# Side-chain replacements in a minibinder against a bacterial aldolase

A site made of exposed β-strand edges, nonpolar side chains and scattered charges poses a mixed chemical problem. A binder has to satisfy backbone hydrogen bonds and cover greasy surface while leaving charged groups with either water or a partner. Here that site belonged to 2-dehydro-3-deoxy-phosphogluconate aldolase from Gammaproteobacteria, and the sequence used may represent only one domain.

Target sequence: MNNWKTSAEQILTSGPVVPVIVINKLEHAVPLAKALVAGGVRVLEVTLRTDCALEAIRAIANEVPEAIIGAGTVINAQQLQAVTDAGAQFAISPA

Starting minibinder, 87 residues: QRVRPARAIRVRRRRVPERERERIKRRVERALREFLGEFASDEDYDELLRSGFEFAPRYRVVPPPSSEFDDDDDDYEDFVLFPLPPR

A model of the two together, with the target as the first chain:
């Protein structure tokens, strides 16, 4: 049995666009995610370049379950573990 | 301490047509006003729209090309996607 909530195919086909998002203020994370989902953009890729990125991912994962939240520019195992623990449903790594 | 192995999937990022991006931008902008109202500054709106619009590549799961010589499409970029398990 597959315990994963979302397959890669579902992630890539759940909407016409996957925005790459930079969150500079933690309090913006949930309202932004709700607005994007309401606008038809359910797949969200939050980059790890800001200090609040992990907390933003966690807040969206907890409070906006209709969003498919993921992490962008994940380049090492520590980051991969951190975004997994925060509740991201996918991670994007440069090829 | 080990991350459970995820199935890495090669994905191809393709640019969304400008007309479709504008349609999505207008819908998102309307929703932002409904959710944020007067709480967000104009700079916050501009930053969001720039990030979601300017850097909104579309990822498509692209099957291996039937030909390795499809070189007319240079608006794509390859990434690796890891589906992650639930917490």
């Amino acid at each position: 049995m597959n315990n994963w909530k979302t397959s890669a195919e579902q992630i890539l086909t759940s909407g016409p666009v996957v925005p790459v998002i930079v969150i500079n203020k933690l309090e913006h994370a949930v309202p932004l995610a709700k607005a994007l989902v309401a606008g038809g953009v359910r797949v969200l890729e939050v980059t790890l370049r800001t200090d609040c990125a992990l907390e933003a991912i966690r807040a969206i994962a907890n409070e906006v379950p209709e969003a498919i939240i993921g992490a962008g520019t994940v380049i090492n195992a520590q980051q991969l573990q951190a975004v997994t623990d925060a509740g991201a449903q996918f991670a994007i790594s440069p090829a | 301490q080990r991350v459970r192995p995820a199935r890495a999937i090669r994905v191809r990022r393709r640019r969304v047509p400008e007309r479709e991006r504008e349609r999505i931008k207008r819908r998102v902008e309307r929703a932002l006003r409904e959710f944020l109202g007067e709480f967000a500054s104009d700079e916050d709106y501009d930053e969001l729209l720039r990030s979601g619009f300017e850097f909104a590549p579309r990822y498509r799961v692209v099957p291996p090309p039937s030909s390795e010589f499809d070189d007319d499409d240079d608006d794509y970029e390859d990434f690796v996607l890891f589906p992650l398990p639930p917490r």

All structures here, and every gain, loss or lack of change, were computed rather than measured. Each mutant was compared with the parent sequence, meaning the best design up to that point. Replacements always refer to the binder.

## Phe79Val and Arg87Tyr

Phe79, in the binder's third strand, lay against target Ile92 and Pro94. The terminal Arg87 hydrogen-bonded to target Asn62 and touched Gly87, but sat near the like charge of target Arg58.

The pair was predicted to be tolerated, without benefit, and was not kept. Val79 reached only Ile92, and Tyr87 had no steady partner. Relief of charge repulsion may have offset the lost contacts.

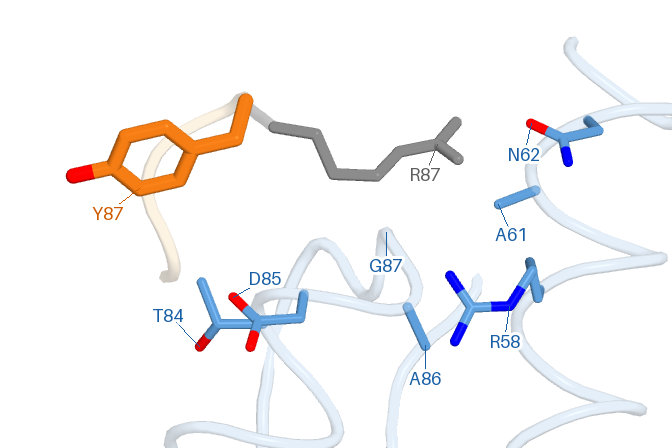
Arg87Tyr near target Arg58, Asn62 and Gly87, with the old side chain gray, the new one orange and target residues blue. Only one of the repeated predictions is pictured each time, with dashes for its possible hydrogen bonds; the description keeps to bonds found in a majority of the models.

## Phe35Arg and Phe79His

Phe35, in the binder's first helix, covered target Lys34, Ala35 and Ala38, while Phe79 met target Ile92 and Pro94.

Computed binding went up sharply, and this mutant became the parent sequence. Arg35 retained the Lys34 contact, and His79 added target Ser93 to its predecessor's partners. Polar side chains may suit these positions better than phenylalanine, but their contributions were not separated.

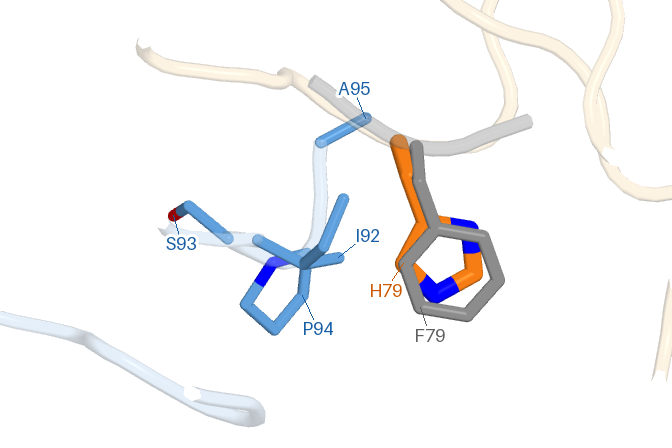
Phe79His beside target Ile92, Ser93 and Pro94.

## Pro57Tyr

Pro57, in the binder's second strand, shared a backbone hydrogen bond with target Val18.

Predicted binding stayed about level, so proline remained. Tyr57 preserved the bond and touched target Val20, which also gained a backbone bond to binder Phe55. Elsewhere, binder Tyr45 lost target His28 and Pro31, possibly cancelling those gains.

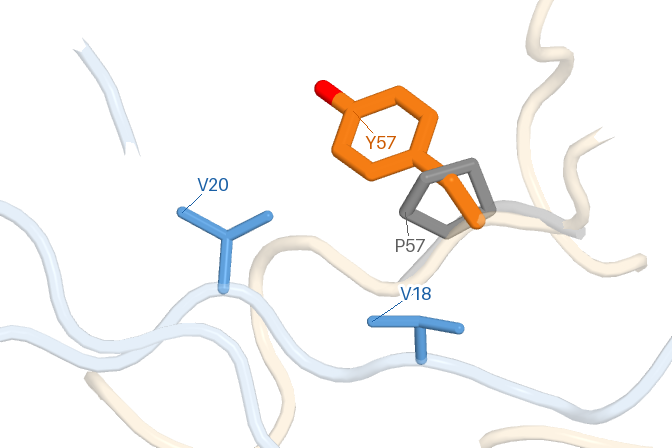
Pro57Tyr with target Val18 and Val20.

## Tyr45Phe and Pro85Glu

Tyr45, in the binder's second helix, rested on target His28 and Pro31. Pro85, in its tail, touched target Thr84.

This mutant was expected to be a weaker binder and was dropped. Phe45 held the same contacts, and Glu85 formed a salt bridge with target Lys5 instead of touching Thr84. The new ion pair perhaps failed to repay the loss of proline's rigidity or tyrosine's hydroxyl.

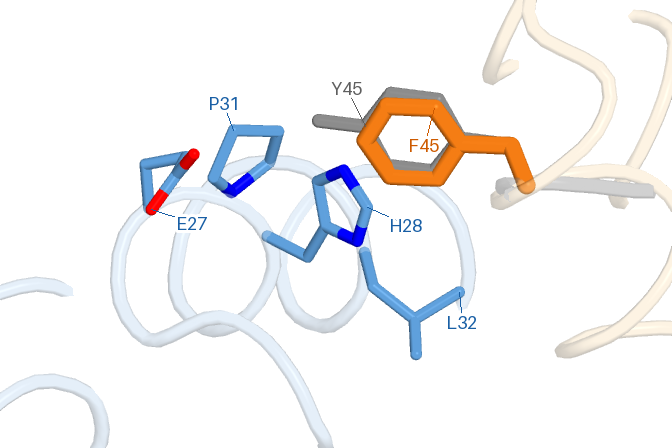
Tyr45Phe near target His28 and Pro31.

## Ala31Gln, Pro57Tyr and Phe82Tyr

In the binder's first helix, Ala31 faced target Ala35 and Ala38. Pro57 paired with the backbone of target Val18, and third-strand Phe82 paired with target Ala91 while touching Leu80.

Together the replacements were predicted to be advantageous, and all three were carried forward. The old contacts at these positions survived, Tyr57 added target Val20, and Tyr82 also leaned against Ala91. Binder Arg7 gained a salt bridge with target Glu9. Since Pro57Tyr alone had been neutral, the gain probably required at least one of the other replacements.

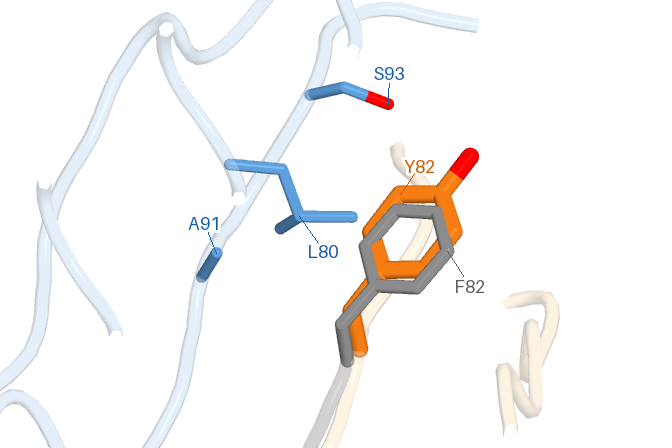
Phe82Tyr with target Leu80, Ala91 and Ser93.

## Asp44Glu and Pro83Phe

Asp44, in the binder's second helix, formed a salt bridge with target Lys25 and touched His28. Third-strand Pro83 contacted target Glu9.

Computed binding went down, and the parent sequence stood. Glu44 lost both partners and lay near the negative charge of target Glu27, while Phe83 spread over target Ala8, Glu9 and Leu12. One extra methylene may have misplaced the carboxylate, although the phenylalanine could also have contributed.

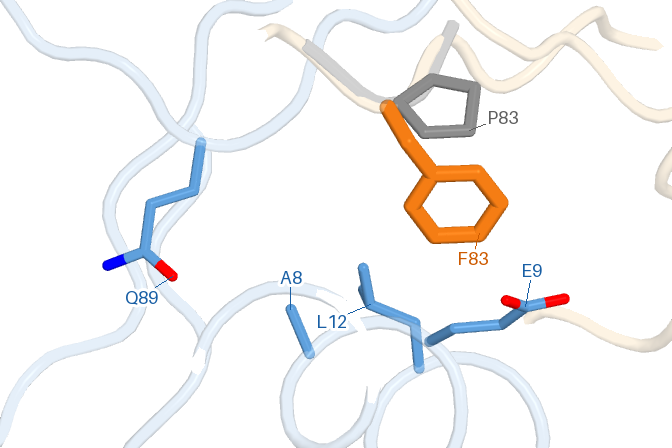
Pro83Phe beside target Ala8, Glu9 and Leu12.

## Gln1Met, Glu54Arg and Phe55Asn

Neither Gln1, at the binder's N terminus, nor Glu54, in its second helix, had a lasting target contact. Loop residue Phe55 shared a backbone hydrogen bond with target Val20.

The set was predicted to be neutral and was left behind. Met1 and Arg54 remained unengaged, and Asn55 kept the bond, which makes sense for an interaction that uses no side-chain atoms.

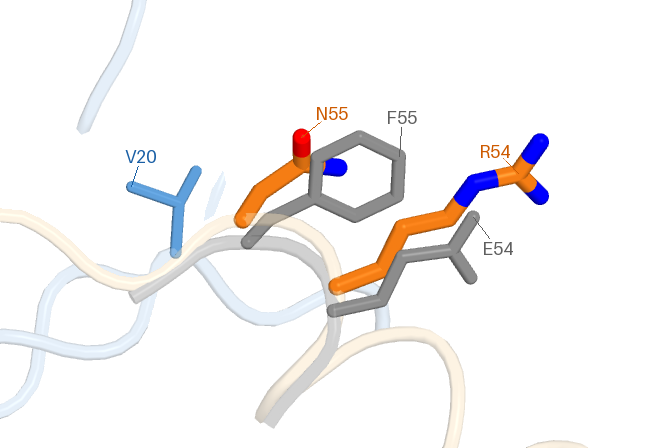
Phe55Asn and Glu54Arg with target Val20.

## Leu84Trp

Leu84, in the binder's tail, nestled against target Ala88, Gln89 and Phe90 and made a backbone bond to Gln89.

Tryptophan was predicted to be damaging, so leucine stayed. Trp84 held the backbone bond but lost Phe90, the binder shifted on the target, and its Arg7 salt bridge disappeared. The indole was probably too bulky for the space that leucine filled.

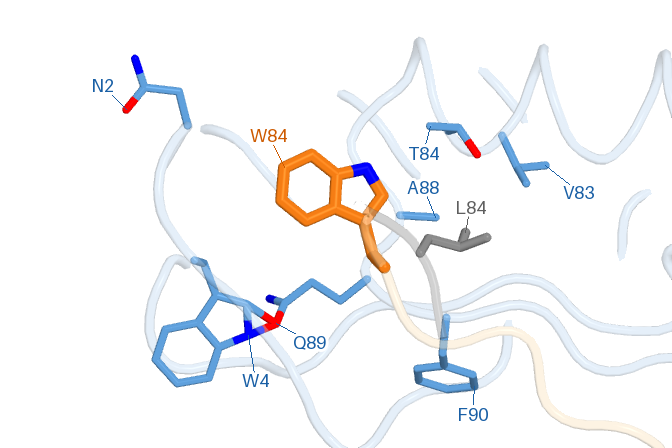
Leu84Trp among target Trp4, Ala88, Gln89 and Phe90.

## Asp78Asn and Leu81Asn

Both positions lay in the binder's third strand. Asp78 paired with the backbone of target Ala95, and Leu81 sat among target Leu12, Phe90 and Ile92.

A weaker binder was expected from this pair, which was discarded. The binder moved, with Asn78 touching Ile92 and Asn81 hydrogen-bonding to target Ala91 and Ser93. Those bonds plausibly could not compensate for removing leucine from a hydrophobic cluster, though neither replacement was tried alone.

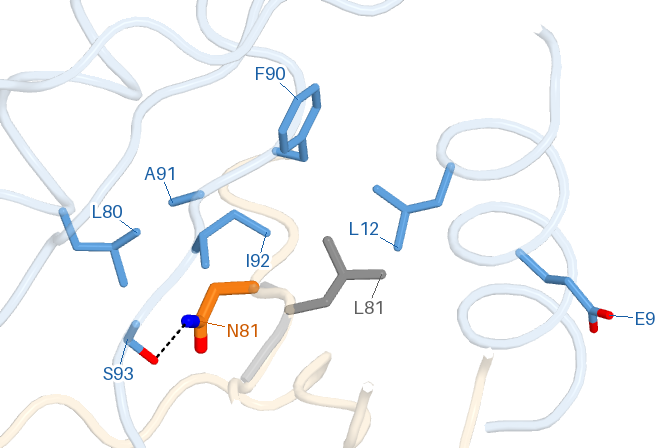
Leu81Asn with target Leu12, Phe90, Ala91, Ile92 and Ser93.

## Arg35Tyr and Arg58Ser

Binder Arg35 by now lay along target Pro31, Lys34 and Ala35. The binder's second-strand Arg58 touched target Gly15 and Val17 and hydrogen-bonded to the Gly15 backbone.

The mutant lowered computed binding and was not adopted. Tyr35 kept the same neighbours, whereas Ser58 lost the hydrogen bond and only grazed target Gly15 and Pro16. Serine's short reach offered one explanation, without excluding a cost from tyrosine.

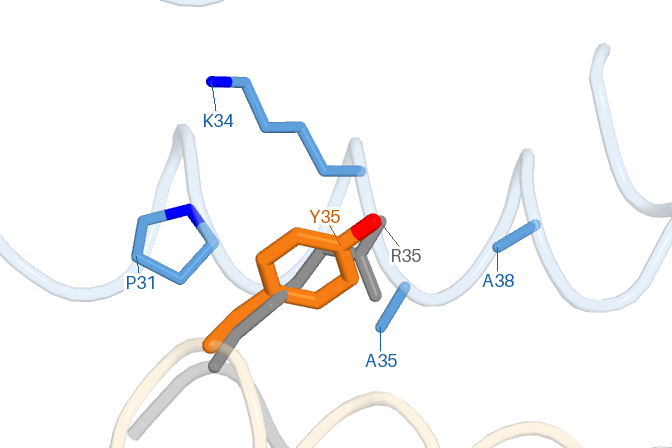
Arg35Tyr against target Pro31, Lys34 and Ala35.

## Phe39Tyr

Phe39 occupied a binder loop and made no consistent contact with the target.

The added hydroxyl was predicted to be tolerated but brought no gain, leaving the parent sequence unchanged. Tyr39 found no partner either, as would fit a position outside the interface.

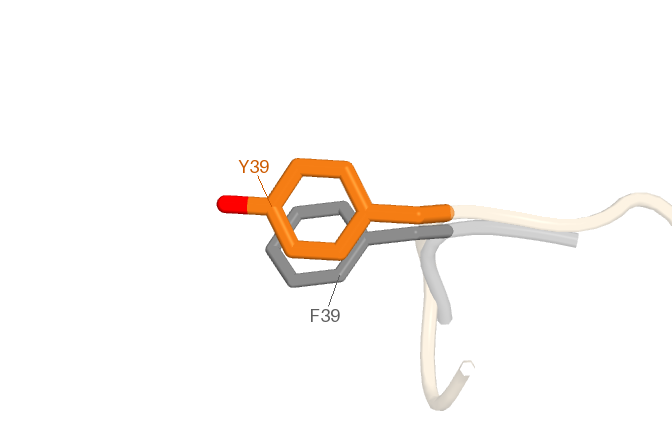
Phe39Tyr, with no target residue near enough to be drawn.

## Arg35Phe and Tyr57Pro

These replacements restored two starting residues. Arg35 had been contacting target Pro31, Lys34 and Ala35, and Tyr57 had been bonded to target Val18 while touching Val20.

Computed binding went down steeply, and the reversions were rejected. Phe35 and Pro57 kept those same partners, so local contacts did not explain the drop, although binder Arg7 lost its salt bridge. The earlier neutral result at position 57 pointed toward Arg35 as the more important residue, but it came from a different parent sequence.

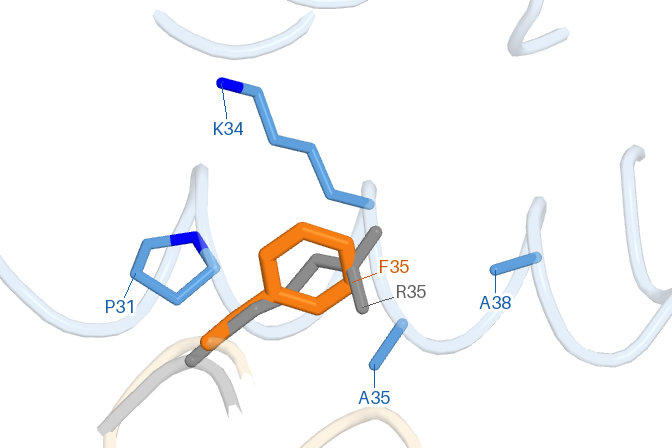
Arg35Phe beside target Pro31, Lys34, Ala35 and Ala38.

## Val16Ala, Ile24Phe and Arg87Lys

Binder Val16, in a loop, and Ile24, in the first helix, both touched target Val17. Arg87 hydrogen-bonded to target Asn62 and contacted Asp85 and Gly87.

The combination was predicted to be damaging and was set aside. Ala16 and Phe24 still met Val17, and the ring also reached target Val41, but Lys87 retained only Gly87. Either the lost hydrogen bond or an altered fit around Val17 could have been responsible.

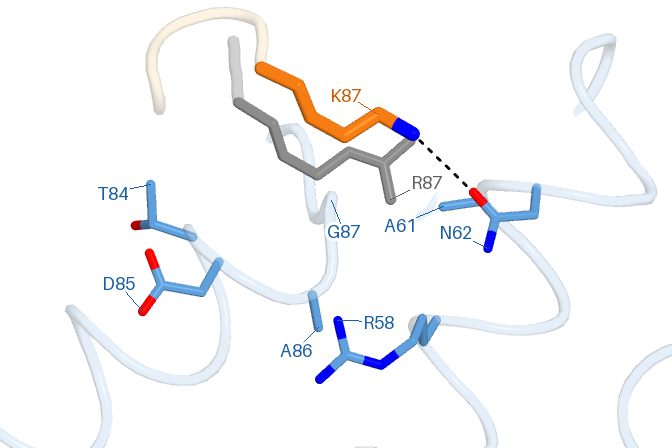
Arg87Lys near target Asn62, Asp85 and Gly87.

## Gly52Val

Gly52, in the binder's second helix, made only glancing contact with target Pro19.

This mutant was expected to be a stronger binder and became the parent sequence. Val52 merely brushed target Leu36, so direct contacts did little to explain the gain. Replacing a flexible glycine may have steadied the backbone or filled space within the binder.

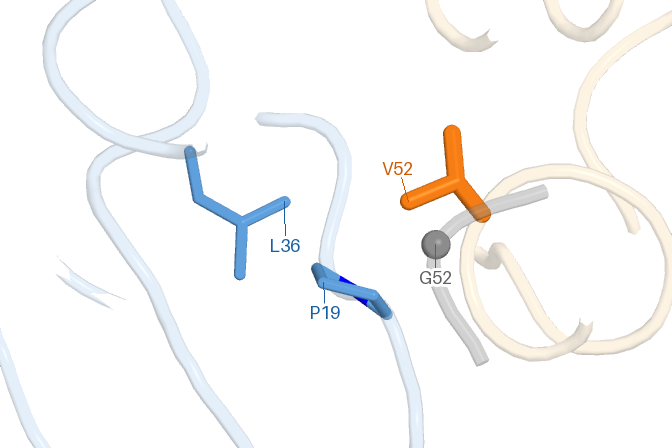
Gly52Val with target Pro19 and Leu36.

## Val28Ala and Leu36Tyr

In the binder's first helix, Val28 sat against target Ala35 and Leu36, while the binder's own Leu36 covered target His28 and Pro31.

Computed binding fell, and neither replacement was retained. Ala28 lost Ala35, Tyr36 had no stable target contact, and binder Arg27 lost its hydrogen bond to target Gly39. Shrinking one side chain while enlarging another probably spoiled the fit between the helices.

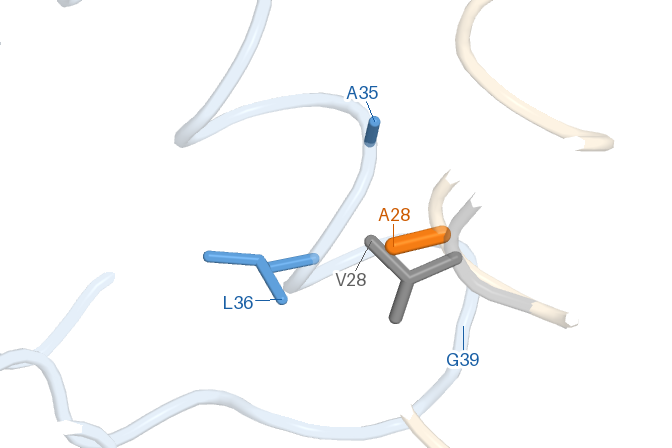
Val28Ala facing target Ala35, Leu36 and Gly39.

## Val16Pro, Ile24Val and Leu36Met

Binder Val16 and Ile24 shared target Val17 as a partner, and binder Leu36 lay over target His28 and Pro31.

The result was expected to be a much weaker binder and went no further. Met36 preserved its contacts, but Pro16 and Val24 only skimmed Val17, and the binder's Arg7 salt bridge was lost. Looser packing around Val17 was a plausible cause, though no single replacement could be blamed.

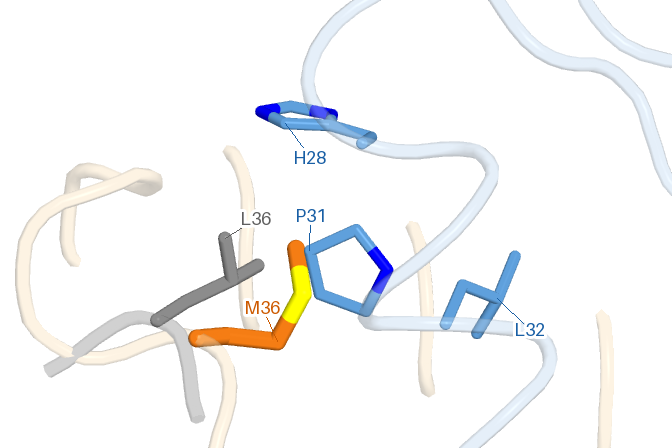
Leu36Met near target His28, Pro31 and Leu32.

## Arg58Ile

Binder Arg58 stretched from the second strand across target Val17 and Gly15, hydrogen-bonding to the latter's backbone.

Isoleucine was predicted to be damaging, and arginine was kept. Ile58 made just a marginal contact with target Pro16. Like serine before it, it apparently lacked the reach for this site, and its side chain could not donate a hydrogen bond.

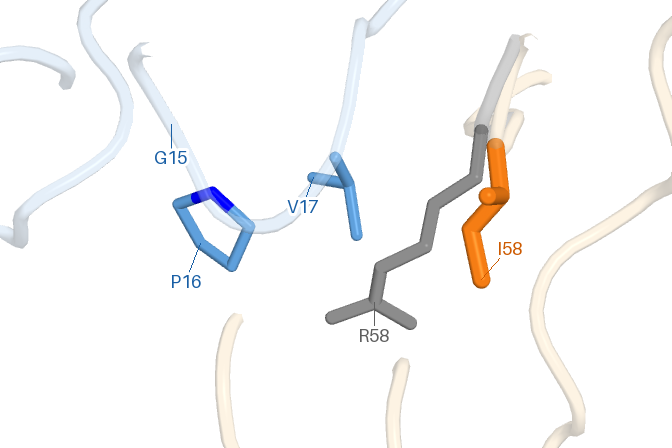
Arg58Ile beside target Gly15, Pro16 and Val17.

## Leu48Ile and Pro83Phe

Leu48, in the binder's second helix, contacted target His28 and Leu32. In this parent sequence, Pro83 touched target Lys5.

Computed binding went down, so the pair was not taken up. Ile48 kept its partners, while Phe83 met target Thr6, Ser7, Ala8 and Ile11. Binder Arg7 and Ile9 both lost target Glu9. Both mutants containing Phe83 had fared worse, suggesting that proline suited this position, but each carried a second replacement.

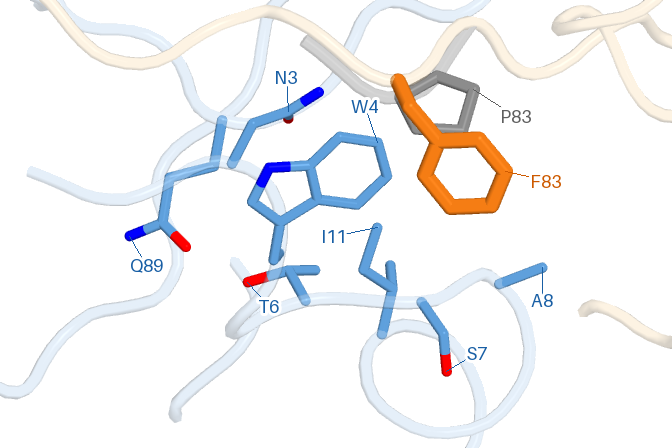
Pro83Phe with target Thr6, Ser7, Ala8 and Ile11.

## The resulting design and what the target favored

The best design was the Gly52Val mutant, which also carried Ala31Gln, Phe35Arg, Pro57Tyr, Phe79His and Phe82Tyr. It was expected to be a much stronger binder than the starting design, and its interface was predicted with confidence.

Final sequence: QRVRPARAIRVRRRRVPERERERIKRRVERQLRERLGEFASDEDYDELLRSVFEFAYRYRVVPPPSSEFDDDDDDYEDHVLYPLPPR

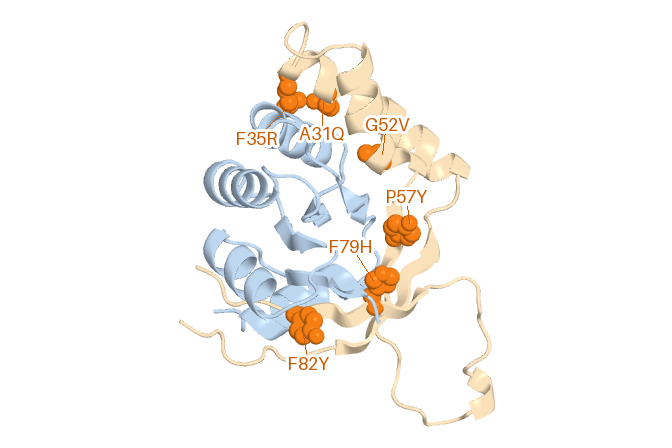
The whole final complex, with the target pale blue, the binder pale orange and side chains that differ from the start as orange spheres.

The predictions favored a binder that paired backbones with two stretches of the target. Binder positions 55 and 57 bonded to target Val20 and Val18, and positions 78, 80, 82 and 84 ran along target Ala95 to Gln89. Around these, medium-sized aliphatic side chains were favored: binder Leu81 and Leu84 by target Phe90, Val16 and Ile24 by target Val17, and Val28 and Leu36 against the target helix bearing Pro31 and Ala35.

Among polar binder residues, the predictions favored Arg58 reaching the target's Gly15 backbone, Asp44 beside target Lys25, and Arg35 together with His79. Valine was preferred to glycine at binder position 52. The evidence was cleanest for Val52, Arg58 and Leu84, where single replacements changed the outcome; the other preferences were inferred from combinations.

The changes to avoid, by these predictions, were extra bulk at binder position 84 and shorter side chains at 58. With less certainty, they also argued against aromatic rings at 35 or 83, a polar residue at 81, a longer acid at 44, and resizing the aliphatic residues that already fitted.